The site on DNA polymerase III subunit gamma/tau from a Flavobacteriales bacterium posed a mixed chemical problem. Small nonpolar side chains lay among glutamates on its strands and loops, so a binder had to cover greasy surface without stranding charges or backbone groups away from water.

Target sequence: MNQALLLRVWSDYAVARKREGKNSLHATLAAHEPMAAGPSLVSFAIVNDVQEKYLREEKPVLLAHLRRELNDPVLQLEVVKETVVVRPRYTKLDKFTIMAERNPALLKLKSELDLDLS

Starting nanobody: QVQLQESGGGLVQAGGSLRLSCAASGSTFSIYIMGWYRQAPGKEREFVAGISRSGLISYADSVKGRFTISRDNDTVYLQMNSLKPEDTAVYYCAAGRYPGLSRPERYAYWGQGTQVTVSS

The predicted pose of the binder on its target:
């Protein structure tokens, strides 16, 4: 199974659900990268009970889509719930640091606007 | 196809700090999770911390708040603060291709280990 094709097929499915107004399902599908864990196995990480509920309910339709678009009628989807340590704080500063790492212009904007991210 | 090399181990007094590093080489594009395990004499290997390519982090309860895992591409780090004698162990770097941060069977590649010794 090709990882790039998997990502495209998965993303197209998620976007279609957003266009149908299923924003929470879209957010769940977009939260992490699905991984080609074998020739007929996709592995996808989740981190909470809400994501688990959405994937449990959607799995039959999602799996049928993957099997059709990847031309693999025996494809399986594994959902892995990670035991993530609750970060002591997920603050505005943490969000800004992540965004600034991807877009250095935000650091300049912060200094010019004297933003408080504590 | 992936080799892992740990560094940064040594001897330190209780309350001290050490920083471990682990560099991956080879077919590193396939790495999704990286983590640290440790094994003390006479004990089973135990999970310490793991980090995914998407930024998910998991810690063992015994190190939470004292250890910090971080990742820069194919290099993973473990900052160990407030070290205790019970942290004495060989620390192993590990890498895997799929989700399952605290599941040892998800780590396909393992380093040779680096000794950490915490004296009282």

Every structure and effect described here was computed by modelling the complex and rating its interface, and none was measured. Numbering runs sequentially along each chain, without an antibody scheme, and residues belong to the nanobody unless marked as the target's. Each trial began from the best design so far, called the parent sequence.

## Trial 1: L56Y

L56Y enlarged a CDR2 leucine that rested against target H32 and V47. The variant was predicted to bind worse and was dropped. Tyrosine also reached target V85, R87 and P88, and I57 paired backbones with target V86, but Y98 lost contacts with target A36 and the A37 backbone. Gains at one edge may have cost the other.

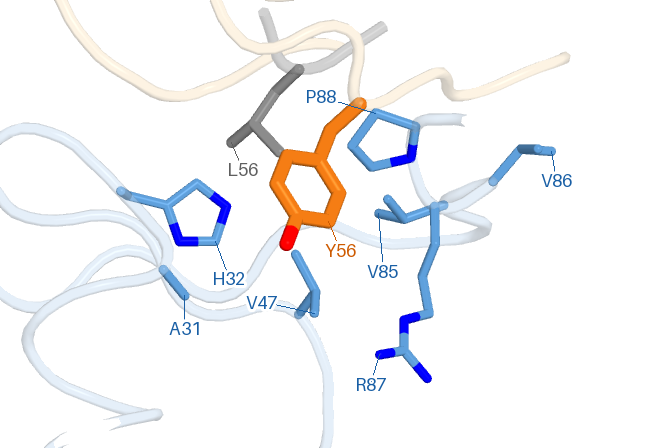
L56Y (old side chain gray, new orange) near target H32, V47 and V85 to P88 (blue). The close-ups each come from a single predicted structure, whose polar contacts are dashed; the discussion ignores those that don't recur across predictions.

## Trial 2: L101I and R103G

Both mutations fell in CDR3, where L101 met target E82 through packing and a backbone hydrogen bond, and R103 grazed target V80 and K81. Predicted binding worsened, so neither was kept. I101 preserved its contacts, while G103 had no lasting ones. Isoleucine's branching or glycine's flexibility may have unsettled the loop.

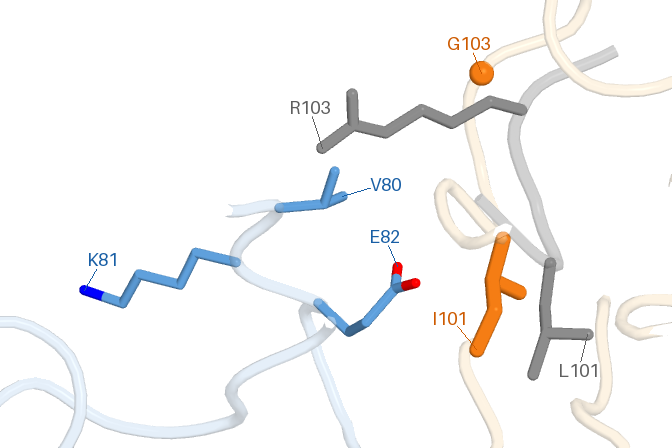
L101I and R103G beside target V80, K81 and E82.

## Trial 3: S52N and S58L

Two CDR2 serines were replaced: S52 had no stable partner, and S58 hydrogen-bonded to the target T83 backbone. Predicted to bind better, this variant became the parent sequence. The pose moved, with L58 against target E82 and T83, N52 brushing target H32, and S102 taking over the backbone bond. Y98 lost its hydrogen bond. Added nonpolar packing plausibly helped, though neither mutation was isolated.

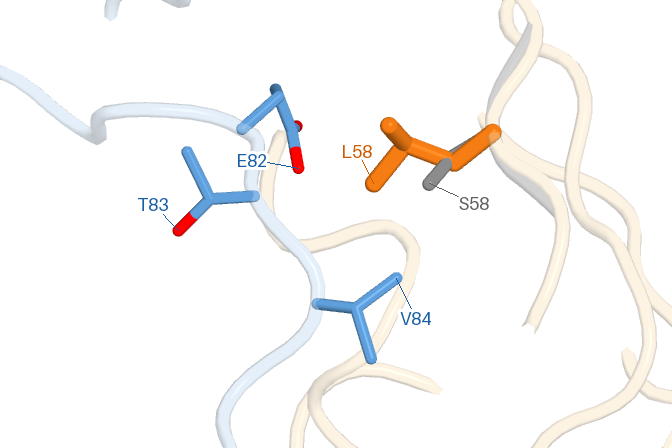
S58L near target E82, T83 and V84, with the old binder overlaid on the new pose.

## Trial 4: Y98L

Y98L removed a CDR3 ring that leaned on target A37. The result was predicted to bind better and was carried forward. Leucine touched the same alanine as the pose shifted again, so the smaller side chain may have let the loop settle more comfortably.

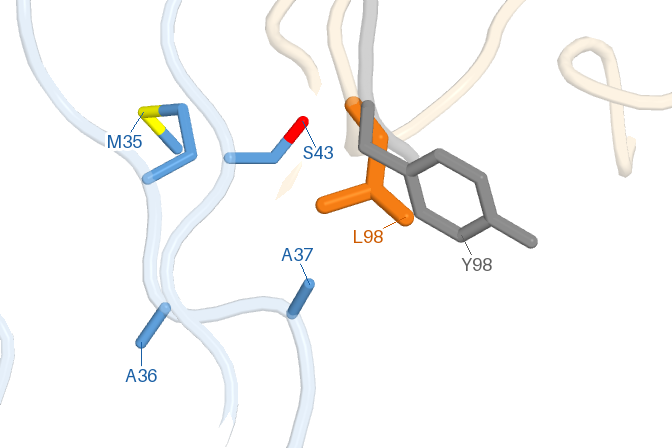
Y98L beside target M35, A36, A37 and S43.

## Trial 5: R53P and L58F

Before these CDR2 mutations, R53 formed a salt bridge with target E33, and L58 covered target E82 to V84. The pair was predicted to bind far worse and was discarded. No reliable pose emerged. Charge loss, proline's backbone constraint or phenylalanine's bulk could each have contributed.

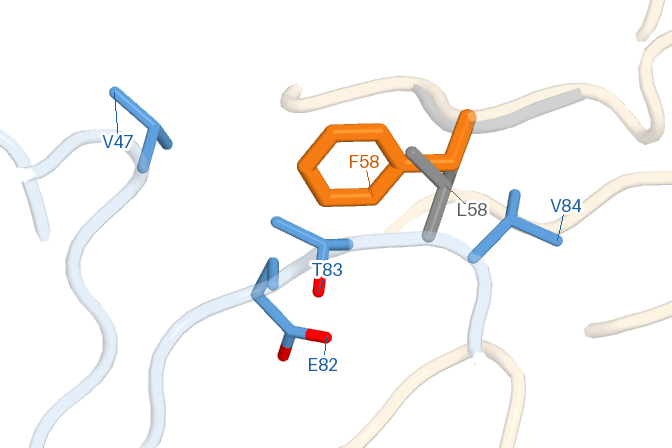
L58F overlaid on the earlier pose, near target V47 and E82 to V84.

## Trial 6: S54T and P99F

S54T altered a CDR2 serine skimming target A31 to E33, while P99F replaced a CDR3 proline nestled among target M35, S43, F44, A45 and V80. Predicted binding was far worse, and the parent sequence stayed. The variant could not be placed confidently. Phenylalanine probably overfilled the proline's site, although threonine was not ruled out.

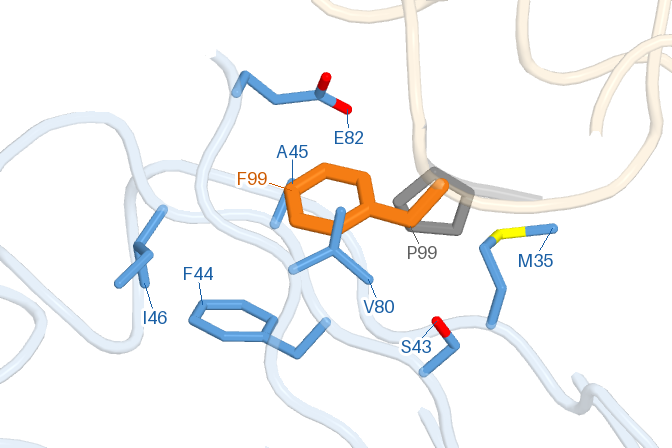
P99F overlaid on the earlier pose, among target M35, S43 to I46 and V80.

## Trial 7: F29S and L56Y

F29S changed a CDR1 residue without steady target contact, and L56Y replaced the leucine now touching target H32, V47 and E82. Together they were predicted to bind better, and both entered the parent sequence. S29 stayed out of contact, Y56 lay against target V47 and E82, and N52 gained a hydrogen bond to target H32. The pose reached since trial 1 may have suited tyrosine, or F29S may have helped indirectly.

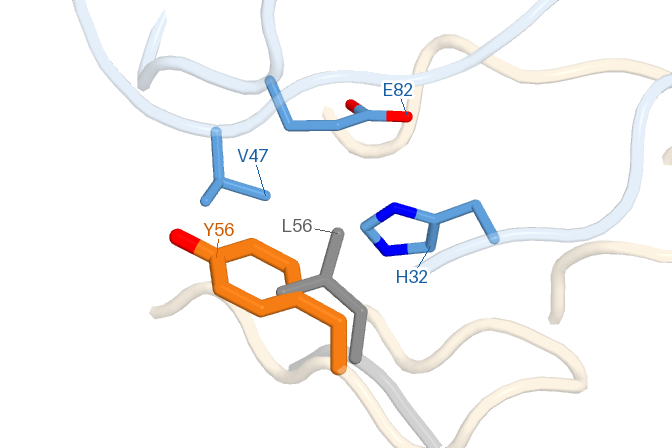
L56Y beside target H32, V47 and E82.

## Trial 8: N52L

N52L removed the CDR2 amide bonded to target H32. Predicted binding was about the same, and asparagine stayed. Leucine packed against target H32 and E82, while S54 bonded to that histidine and Y32 to the target E33 backbone, perhaps compensating.

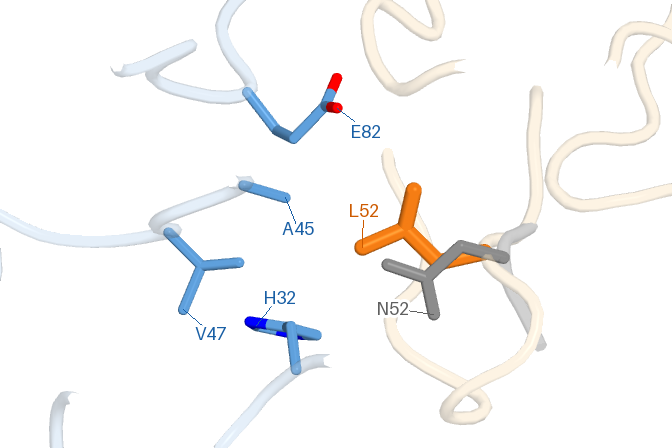
N52L near target H32 and E82, with the old binder overlaid on the new pose.

## Trial 9: G100Y and R106I

These CDR3 mutations replaced G100, whose backbone bonded to target E82, and R106, which paired with target E78. The variant, predicted to bind far worse, was set aside. Without a dependable pose, crowding at the glycine position and loss of the salt bridge both remained plausible causes.

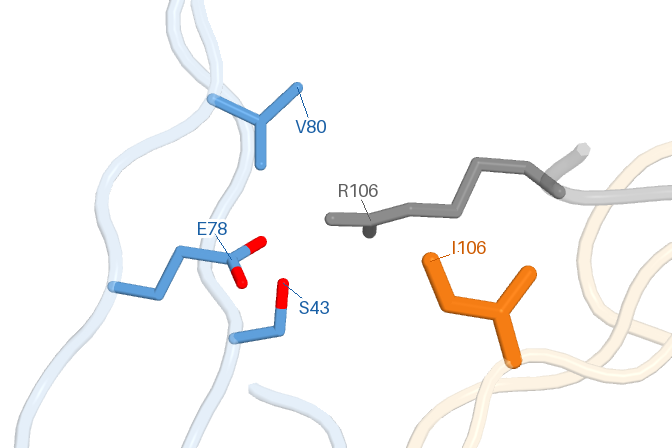
R106I overlaid on the earlier pose, near target S43, E78 and V80.

## Trial 10: R97F

R97F exchanged a CDR3 arginine that only grazed target M35. Predicted binding hardly moved, and the mutation was not adopted. Phenylalanine made the same glancing contact, suggesting a peripheral position.

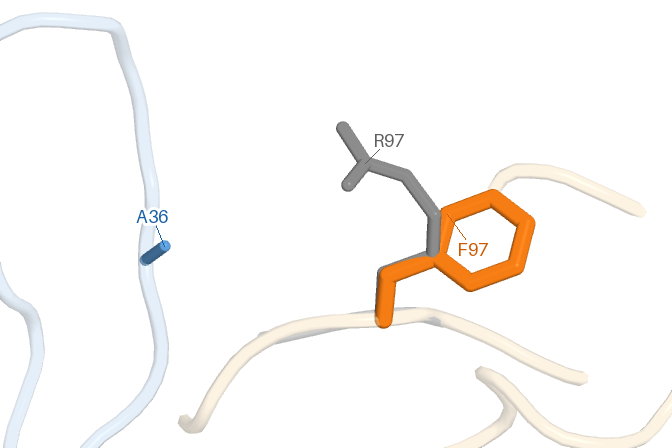
R97F near target A36.

## Trial 11: Y56F and G100H

Y56F removed the hydroxyl from the CDR2 ring lying on target V47 and E82, and G100H replaced the CDR3 glycine bonded to that glutamate. The combination was predicted to bind far worse and was rejected. Both positions kept their contacts, and H100 added target V80 and the K81 backbone, but P99 lost target M35. Histidine may have levered the loop out of place.

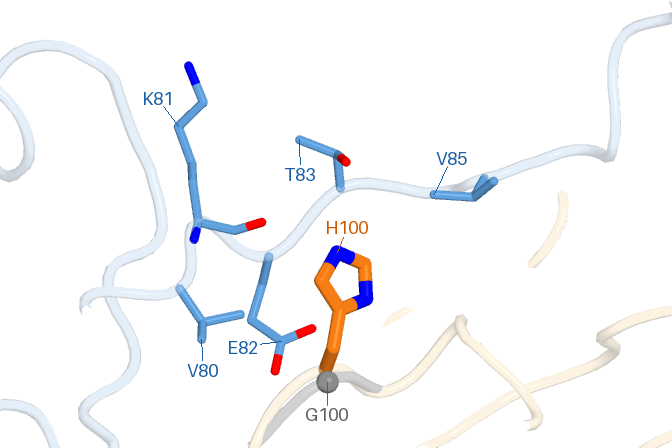
G100H beside target V80 to T83.

## Trial 12: Y59S

Y59S shortened a CDR2 residue in faint contact with target V84. The variant was predicted to bind about as well, leaving the parent sequence unchanged. Serine still brushed the valine, so the ring apparently contributed little.

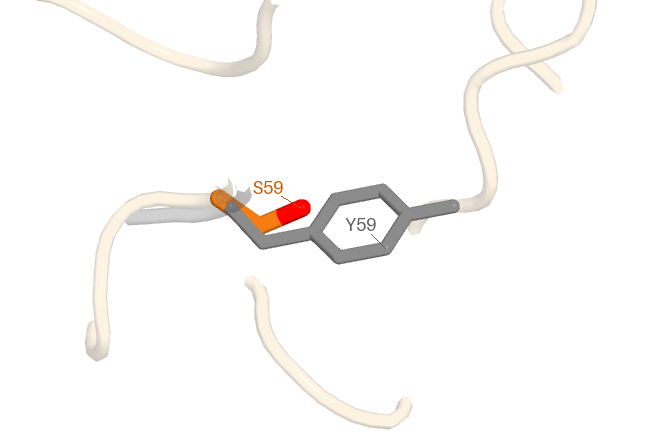
Y59S, with no target residue close enough to draw.

## Trial 13: P99T

P99T alone replaced the CDR3 proline seated against target M35, S43 to A45 and V80. Binding was predicted to be far worse, so proline stayed. Threonine hydrogen-bonded to target S43 and kept most of the packing, but lost target M35. The new bond seemingly could not replace proline's shape and rigidity.

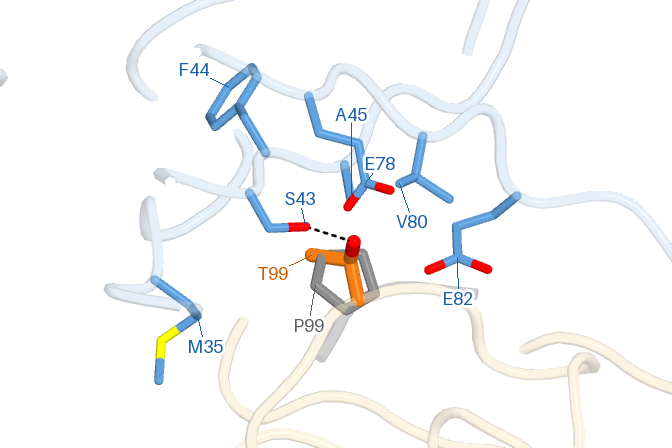
P99T among target M35, S43, F44, A45 and V80.

## Trial 14: L58F and S102K

L58F enlarged the CDR2 leucine on target T83 and V84, while S102K replaced the CDR3 serine bonded to the target backbone at T83 and V85. This pair was predicted to bind far worse and was dropped. In a shifted pose, F58 met target T83 and V85, K102 lacked the serine's bonds, and Y56 traded target E82 for H32. The larger ring may have displaced CDR2, though lysine could have contributed.

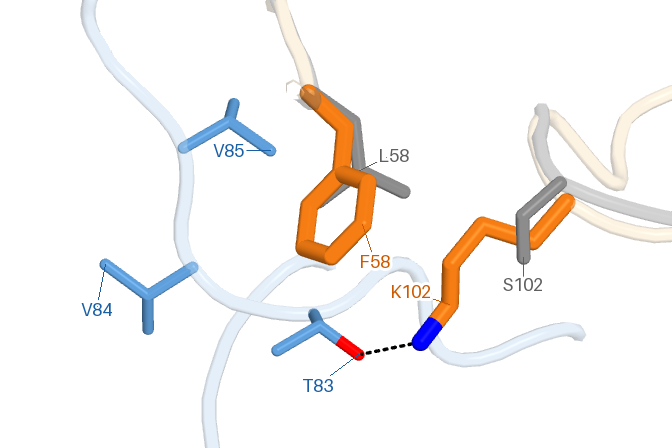
L58F and S102K near target T83 to V85, with the old binder overlaid on the new pose.

## Trial 15: N52Y and R103L

N52Y replaced the CDR2 partner of target H32, and R103L changed the CDR3 arginine skirting target V80 and K81. Predicted binding became far worse, and neither was retained. Y52 packed against target H32, A45 and E82 and hydrogen-bonded to the glutamate, while L103 made no steady contact. These contacts did not explain the decline.

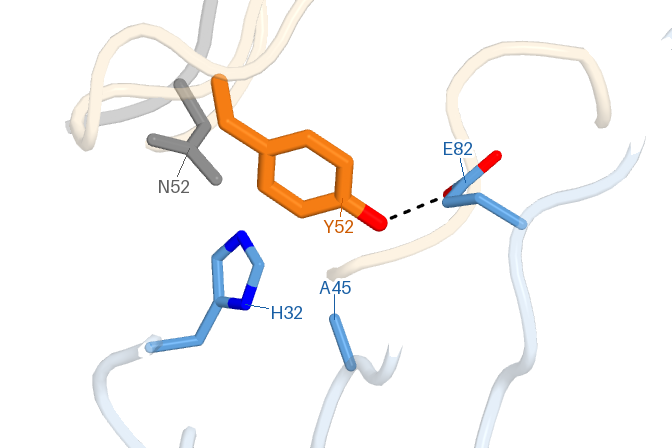
N52Y beside target H32, A45 and E82.

## Trial 16: Y56F and S102R

Y56F again altered the ring on target V47 and E82, while S102R replaced the serine bonded to the target T83 and V85 backbone. Predicted binding was essentially unchanged, and the parent sequence stood. F56 kept its packing, R102 lost the bonds, and L58 moved from target T83 and V84 to E82. This tolerance pointed toward G100H in trial 11 and, less firmly, L58F in trial 14 as the costly mutations.

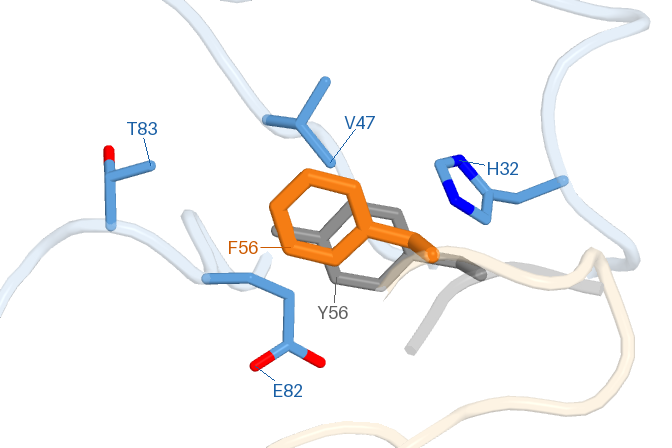
Y56F near target H32, V47, E82 and T83.

## Trial 17: N52T and R106F

N52T replaced the CDR2 amide bonded to target H32, and R106F removed the CDR3 charge paired with target E78. The variant was predicted to bind far worse and was not kept. Its pose was unresolved, as in trial 9. The shared loss of R106 implicated the salt bridge, although that residue was never mutated alone.

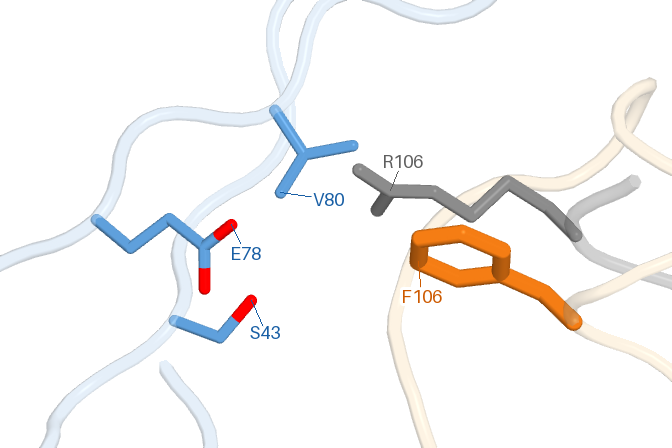
R106F overlaid on the earlier pose, near target S43, E78 and V80.

## The final design

The best design came from trial 7 and carried F29S, S52N, L56Y, S58L and Y98L. It was predicted to bind far better than the start, with a confidently modelled interface.

Final sequence: QVQLQESGGGLVQAGGSLRLSCAASGSTSSIYIMGWYRQAPGKEREFVAGINRSGYILYADSVKGRFTISRDNDTVYLQMNSLKPEDTAVYYCAAGRLPGLSRPERYAYWGQGTQVTVSS

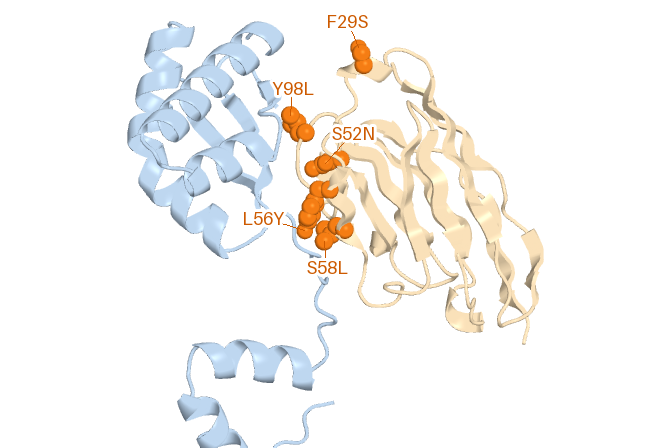
The final complex, with the target pale blue, the binder pale orange and the mutated side chains as orange spheres.

The predictions favored a compact CDR3 against the target's strands: leucine at 98 on target A37, proline at 99 among target M35, S43 to A45 and V80, and the backbones of G100 and L101 bonded to target E82. Single mutations supported L98 and P99 directly. Paired mutations suggested keeping glycine at 100 and the salt bridges from R53 and R106 to target E33 and E78.

In CDR2, the favored arrangement placed leucine at 58 on target T83 and V84, with asparagine or leucine at 52 beside target H32. An aromatic ring at 56 suited target V47 and E82, but only in the later background. Positions 59 and 97 tolerated the replacements tried. The predictions argued against replacing P99, removing either salt bridge, or adding bulky rings at 58, 100 and possibly 52, even where a larger side chain made extra contacts.